Client: The target is the UPF0235 protein DRJ52_04090 from a Thermoprotei archaeon.

Target sequence: MANYLIEDRDGVFLKVMVKSRAKANRIVGVEGDYLVVEIAAPPTAGRANTELLKFLRKELGVSQIAIIRGMRSRDKILFLRDADPAKVREAIEKILGESS

Starting nanobody, numbered sequentially along the chain: QVQLVESGGGSVQAGGSLRLSCAASGSISSIFNVGWFRQAPGKEREGVAALMRRFGDTYYANSVKGRFTVSLDNAKNTVYLQMNSLKPEDTALYYCAARTKPIILNLDPSEYDYWGQGTQVTVSA

Modelled complex:
Amino acid sequence: MANYLIEDRDGVFLKVMVKSRAKANRIVGVEGDYLVVEIAAPPTAGRANTELLKFLRKELGVSQIAIIRGMRSRDKILFLRDADPAKVREAIEKILGESS
Amino acid sequence: QVQLVESGGGSVQAGGSLRLSCAASGSISSIFNVGWFRQAPGKEREGVAALMRRFGDTYYANSVKGRFTVSLDNAKNTVYLQMNSLKPEDTALYYCAARTKPIILNLDPSEYDYWGQGTQVTVSA
Repeated sequence: MANYLIEDRDGVFLKVMVKSRAKANRIVGVEGDYLVVEIAAPPTAGRANTELLKFLRKELGVSQIAIIRGMRSRDKILFLRDADPAKVREAIEKILGESS
Repeated sequence: QVQLVESGGGSVQAGGSLRLSCAASGSISSIFNVGWFRQAPGKEREGVAALMRRFGDTYYANSVKGRFTVSLDNAKNTVYLQMNSLKPEDTALYYCAARTKPIILNLDPSEYDYWGQGTQVTVSA
């Protein structure tokens, strides 16, 4: 079981740790049970959240993604509606393999 | 396809306690959030407390923080609202509501799909 990815009947829950104020948007690694994601936006006024969702939609090829826990925390749980868990895991593992 | 039945309402003097129950039946495995709402005569329905079933998170209106506690008994498919230090302004018809699609926990009635019929709570001075 990947600690950062939880399968659901209606999609995928993804546990992320957001590092804001980065120079670029990147999926950079895993820390504990969290996928570490750098976001090139300040954490204020929901800007990092907006950028995170936009980035992950594109990077993971998913159409619907929302924050369900941690709106004001770096540690978040996201829901990827209608996403295929196998495809999401494969995409993330490919990205992390390229970074290692 | 989710049915909710509230119970536990009644009359109590200010400072007293009551525990409300919300028994769920039907497609209960699909429930993501459960919320408690209340409506006093002449007022709009307002959110009181909510619980995210999958991850255990809870959220409370400022007016009830520290006095009310929402909890879940998975074995009985029942959500409770423990109401302590009750005040006359807590007098209202209390509703249990459920949402099945994942969303951040909230007290917005429009985000809840299934509703019980309500149970009356009356707090006398």

Consultant: Every structure and effect on binding here comes from a prediction model, so each is at best an informed guess and none is a measurement.

Client: The first design swaps F32I in the binder's CDR1, where the phenylalanine rests against target F13 and I68. What happens?

Consultant: It is a large predicted loss, and the model cannot place the binder reliably. Isoleucine is hydrophobic too, but it is shorter and branched, so it probably cannot cover that patch as a flat ring does.

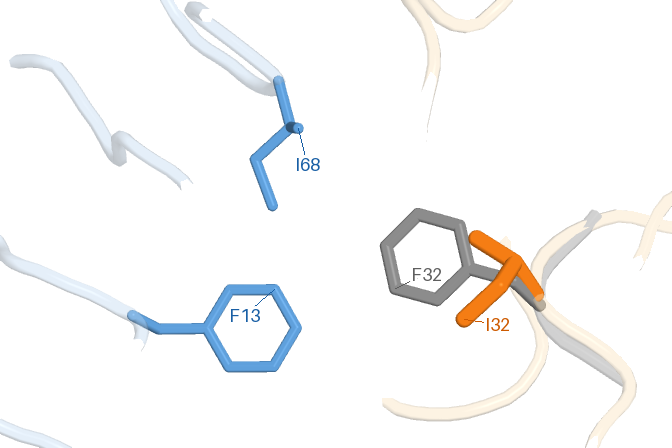
F32I laid onto the earlier design's pose near target F13 and I68, with the old side chain gray, the new one orange and target residues blue. In every panel, a dashed line is a polar contact in that particular model; the text counts only contacts that most of the models share.

Client: What about I104P in CDR3? The isoleucine touches target I68 and M71.

Consultant: That gives a predicted gain and becomes the parent sequence. Proline keeps the I68 contact but not M71, and the binder's F55 loses a backbone hydrogen bond to target R69. Those contacts don't explain the gain, though proline may stiffen the loop in a useful shape.

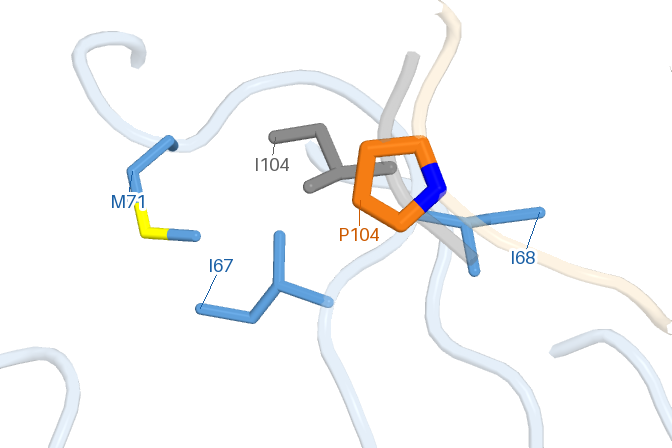
I104P with target I67, I68 and M71.

Client: In CDR2, F55 now sits against target I6, F13 and I77. How does F55L do?

Consultant: The result is a large predicted loss, with no dependable binding position. Leucine keeps the oily character but likely has too little surface to span this hydrophobic stretch of the target's strands.

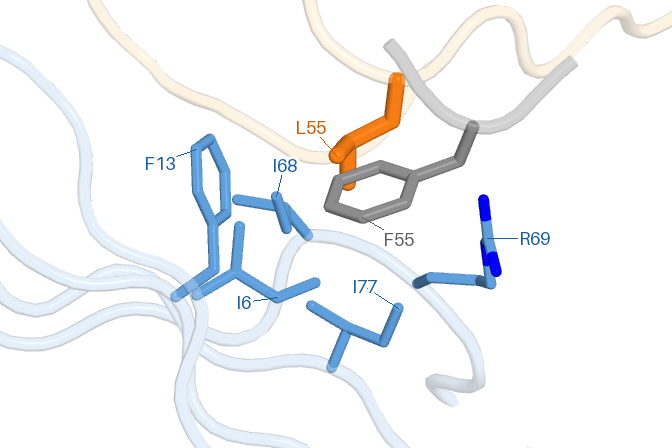
F55L with target I6, F13, I68, R69 and I77.

Client: And I103L in CDR3? That isoleucine only grazes target I68.

Consultant: Here too there is a large predicted loss, and the complex is left uncertain. So faint a contact doesn't account for it. Perhaps isoleucine's branch close to the backbone helps shape the loop.

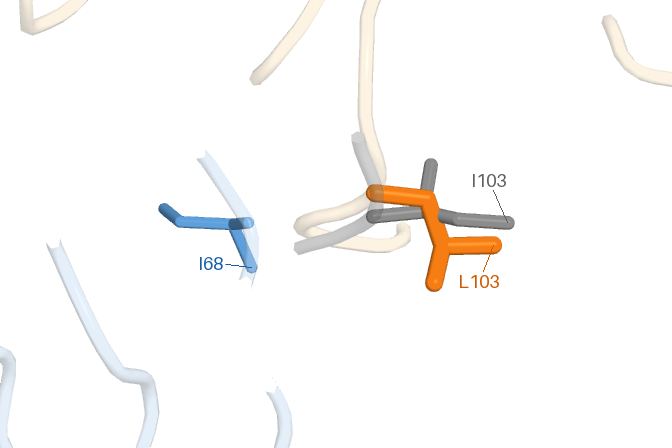
I103L beside target I68.

Client: R54 in CDR2 forms a salt bridge with target D8. What does R54V do?

Consultant: It brings a large predicted loss, without a trustworthy pose. Valine has neither the charge nor the reach to pair with D8, which probably removes an anchor.

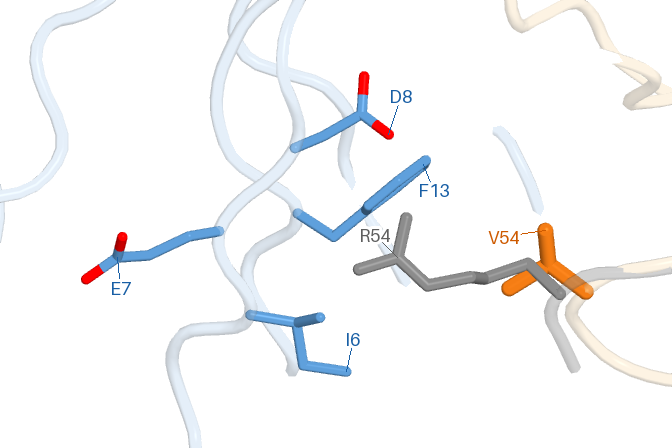
R54V with target I6, E7, D8 and F13.

Client: Next is P102R in CDR3, where proline lies against target F13 and F79.

Consultant: This one is a predicted gain, and it joins I104P in the parent sequence. Arginine keeps those aromatic contacts and adds salt bridges to target D8 and D10. Its hydrocarbon stem can presumably stand in for proline while its charged tip reaches the acidic loop.

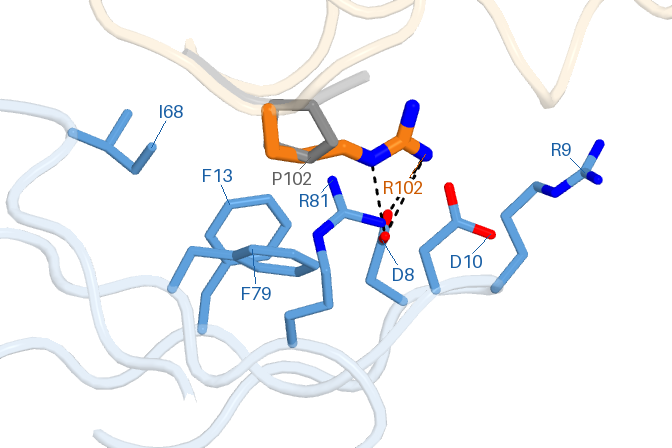
P102R with target D8, D10, F13 and F79 among the surrounding residues.

Client: How does F32W fare, with a bigger ring where phenylalanine meets target F13 and I68?

Consultant: A large predicted loss follows. Tryptophan still touches both residues, and the binder's D57 even gains close contact with target R69, so the contacts offer no clear cause. The extra bulk may disturb a snug fit.

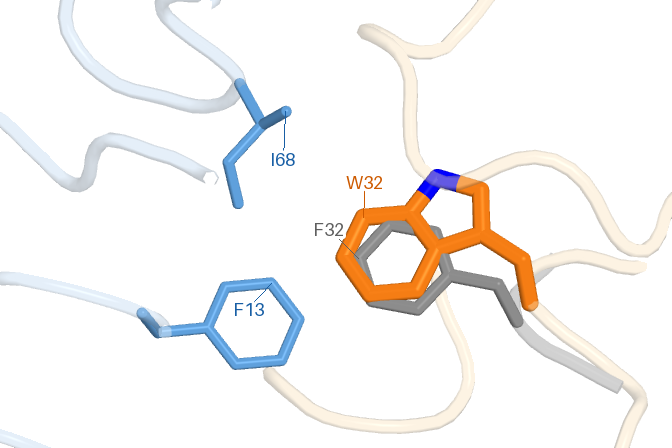
F32W with target F13 and I68.

Client: F55Y adds a hydroxyl to the ring that contacts target I6, F13 and I77. What comes of that?

Consultant: It ends in a large predicted loss, and the model finds no convincing arrangement. The hydroxyl may crowd the site or be buried without a partner. Together with leucine, this suggests that both shape and nonpolar character matter here.

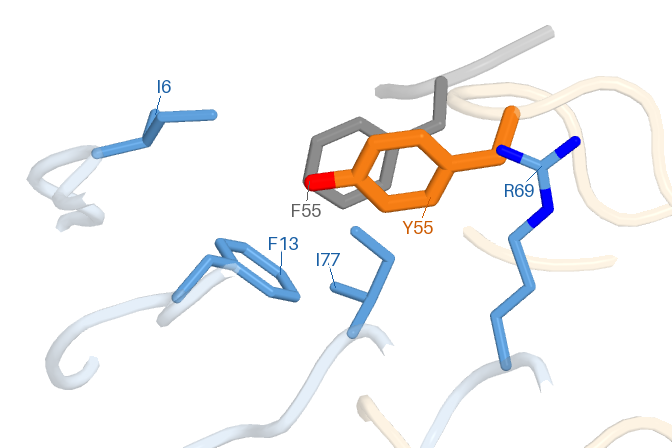
F55Y with target I6, F13, R69 and I77.

Client: S29 in CDR1 hydrogen bonds to target R9. What about S29Q?

Consultant: The prediction is essentially unchanged, so the parent sequence keeps serine. Glutamine only brushes R9, which suggests that this hydrogen bond contributes little.

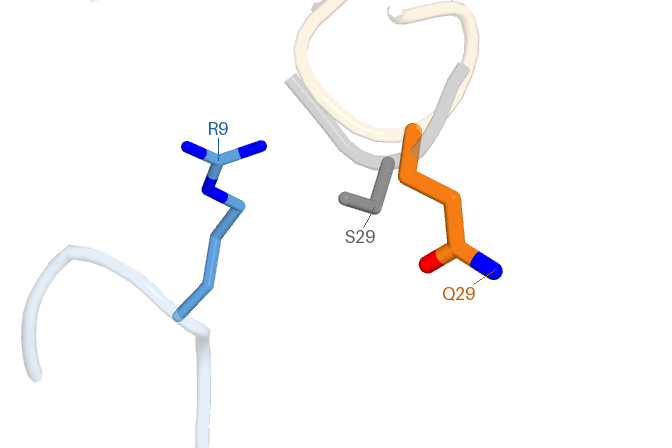
S29Q beside target R9.

Client: Then comes R102L. The arginine pairs with target D8 and D10 and leans on F13 and F79.

Consultant: That is a large predicted loss, with no reliable placement. Leucine could suit the aromatic residues but offers nothing to the aspartates. Proline managed without a charge, possibly because it constrains the backbone in a way leucine cannot.

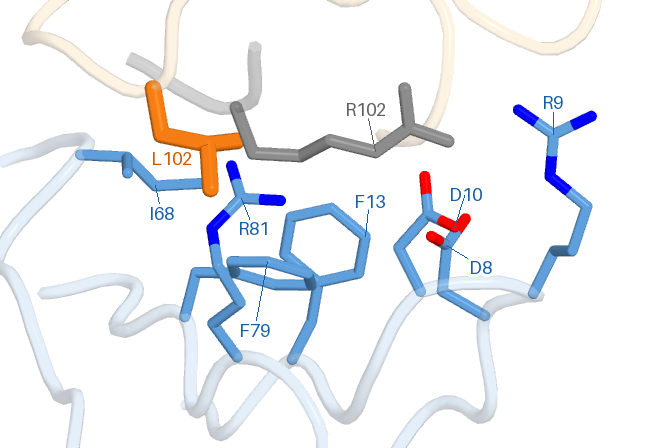
R102L with target D8, D10, F13 and F79 among the surrounding residues.

Client: What if F55E puts an acid in place of the ring against target I6, F13 and I77?

Consultant: The swap produces a large predicted loss and leaves the pose unresolved. Glutamate likely gives up the hydrophobic contact, and its charge would be costly to bury. Target R69 is nearby but apparently doesn't compensate.

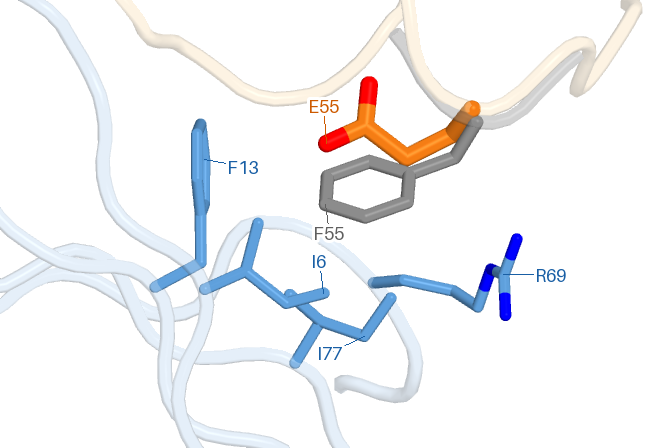
F55E laid onto the earlier design's pose, with target I6, F13, R69 and I77.

Client: And R102F? Again the arginine bridges to target D8 and D10 while touching F13 and F79.

Consultant: It comes out as a large predicted loss, with no credible docking. A ring might seem a natural partner for target phenylalanines, but like leucine it supplies neither arginine's charge nor proline's backbone constraint, which may be why both fall short.

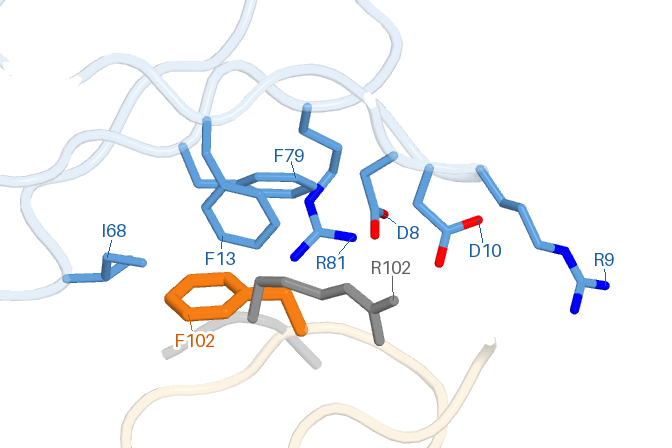
R102F with target D8, D10, F13 and F79 among the surrounding residues.

Client: How about F32L, replacing the ring that lies on target F13 and I68?

Consultant: Leucine brings a large predicted loss. It just skims F13 and no longer reaches I68. The binder's R102 also loses its salt bridge to target D10, although D57 gains contact with target R69. As with isoleucine, a smaller side chain seems to underfill the site.

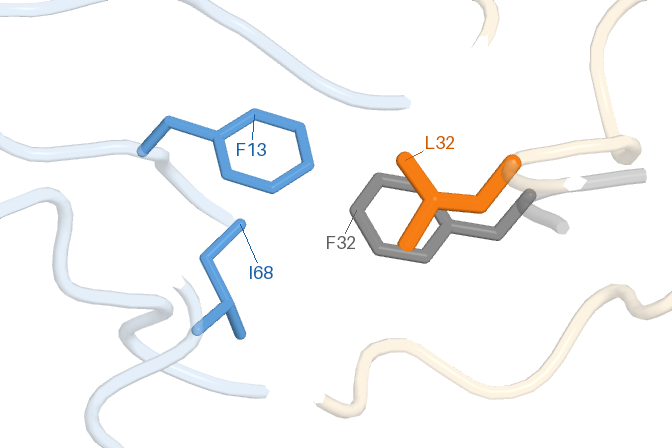
F32L with target F13 and I68.

Client: F32Y keeps that ring, the one touching target F13 and I68, and adds a hydroxyl. What is the outcome?

Consultant: Another large predicted loss. Tyrosine keeps both contacts and the binder's R54 picks up target I6, so the contacts don't reveal why. Since smaller, larger and more polar replacements all lose, the site appears closely matched to phenylalanine.

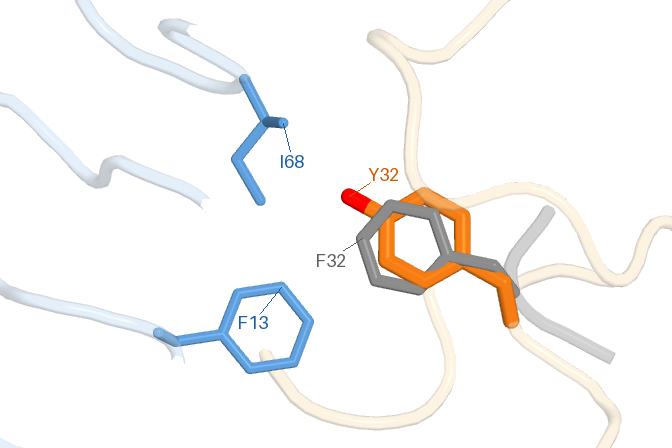
F32Y with target F13 and I68.

Client: D57 in CDR2 makes a salt bridge with target R69. What happens with D57G?

Consultant: The design shows a large predicted loss. Glycine hardly meets R69, the binder's R54 loses a hydrogen bond to the backbone of target E7, and R102 comes close to target R9, a like charge. The salt bridge probably helps hold the binder in register, and glycine may also loosen the loop.

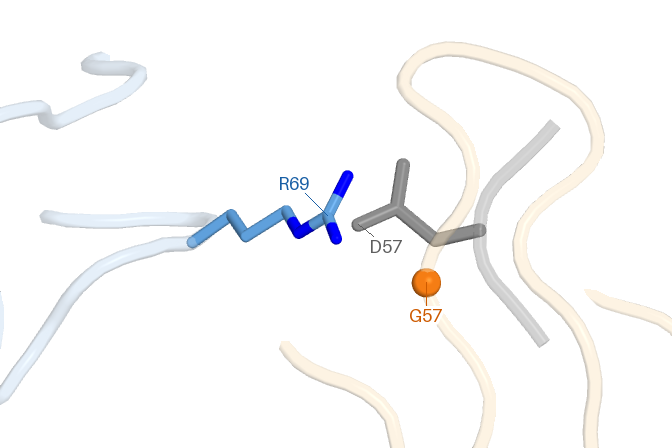
D57G beside target R69.

Client: What about R99Q in CDR3? That arginine has no lasting contact with the target.

Consultant: It yields a predicted gain and is carried into the parent sequence. Glutamine makes no lasting contact either, so the interface doesn't explain it. An indirect effect on the loop's shape or charge is possible.

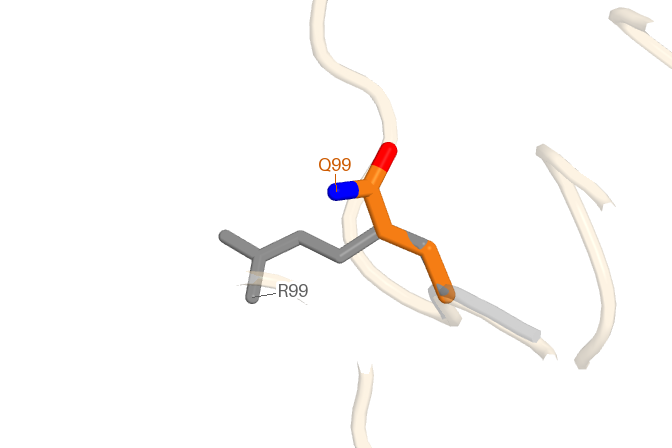
R99Q, with no target residue close enough to be drawn.

Client: Which design comes out best overall?

Consultant: The one with R99Q+P102R+I104P, all in CDR3. It is a large predicted gain over the start, and its modelled interface is confident.

Final sequence: QVQLVESGGGSVQAGGSLRLSCAASGSISSIFNVGWFRQAPGKEREGVAALMRRFGDTYYANSVKGRFTVSLDNAKNTVYLQMNSLKPEDTALYYCAAQTKRIPLNLDPSEYDYWGQGTQVTVSA

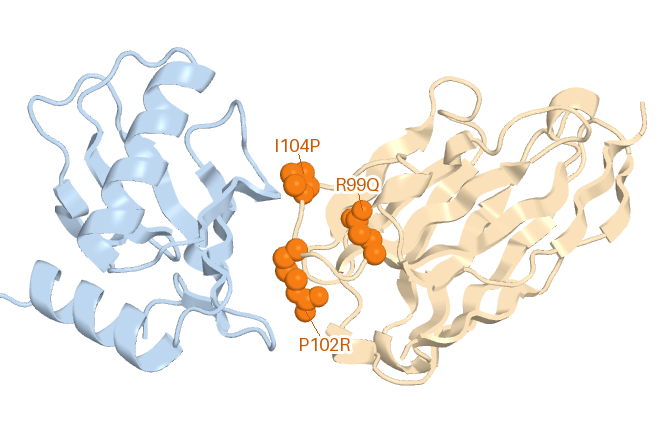
The whole final complex, with the target pale blue, the binder pale orange and the side chains that differ from the start as orange spheres.

Client: So what does this target want from a binder?

Consultant: The predictions favor hydrophobic contact across its strands, flanked by matched charges. Binder F32 covers target F13 and I68, while binder F55 covers I6, F13 and I77 and, in the final model, again has its backbone hydrogen bond to R69. Both positions prefer phenylalanine over every alternative tried.

The target's acidic loop favors arginines, with binder R54 pairing with D8, and R102 pairing with D8 and D10 while resting on F13 and F79. Target R69 favors an acidic partner, supplied by binder D57. Within CDR3, the predictions prefer proline at 104 against target I68, and isoleucine at 103 and glutamine at 99 for reasons the contacts leave open. Binder S29 and S30 meet target R9, and position 29 tolerates glutamine.

The swaps to avoid, on these predictions, are those that shrink, enlarge or add polarity to the key phenylalanines, or strip the charge from 54, 57 or 102. Even a conservative swap like I103L can be costly.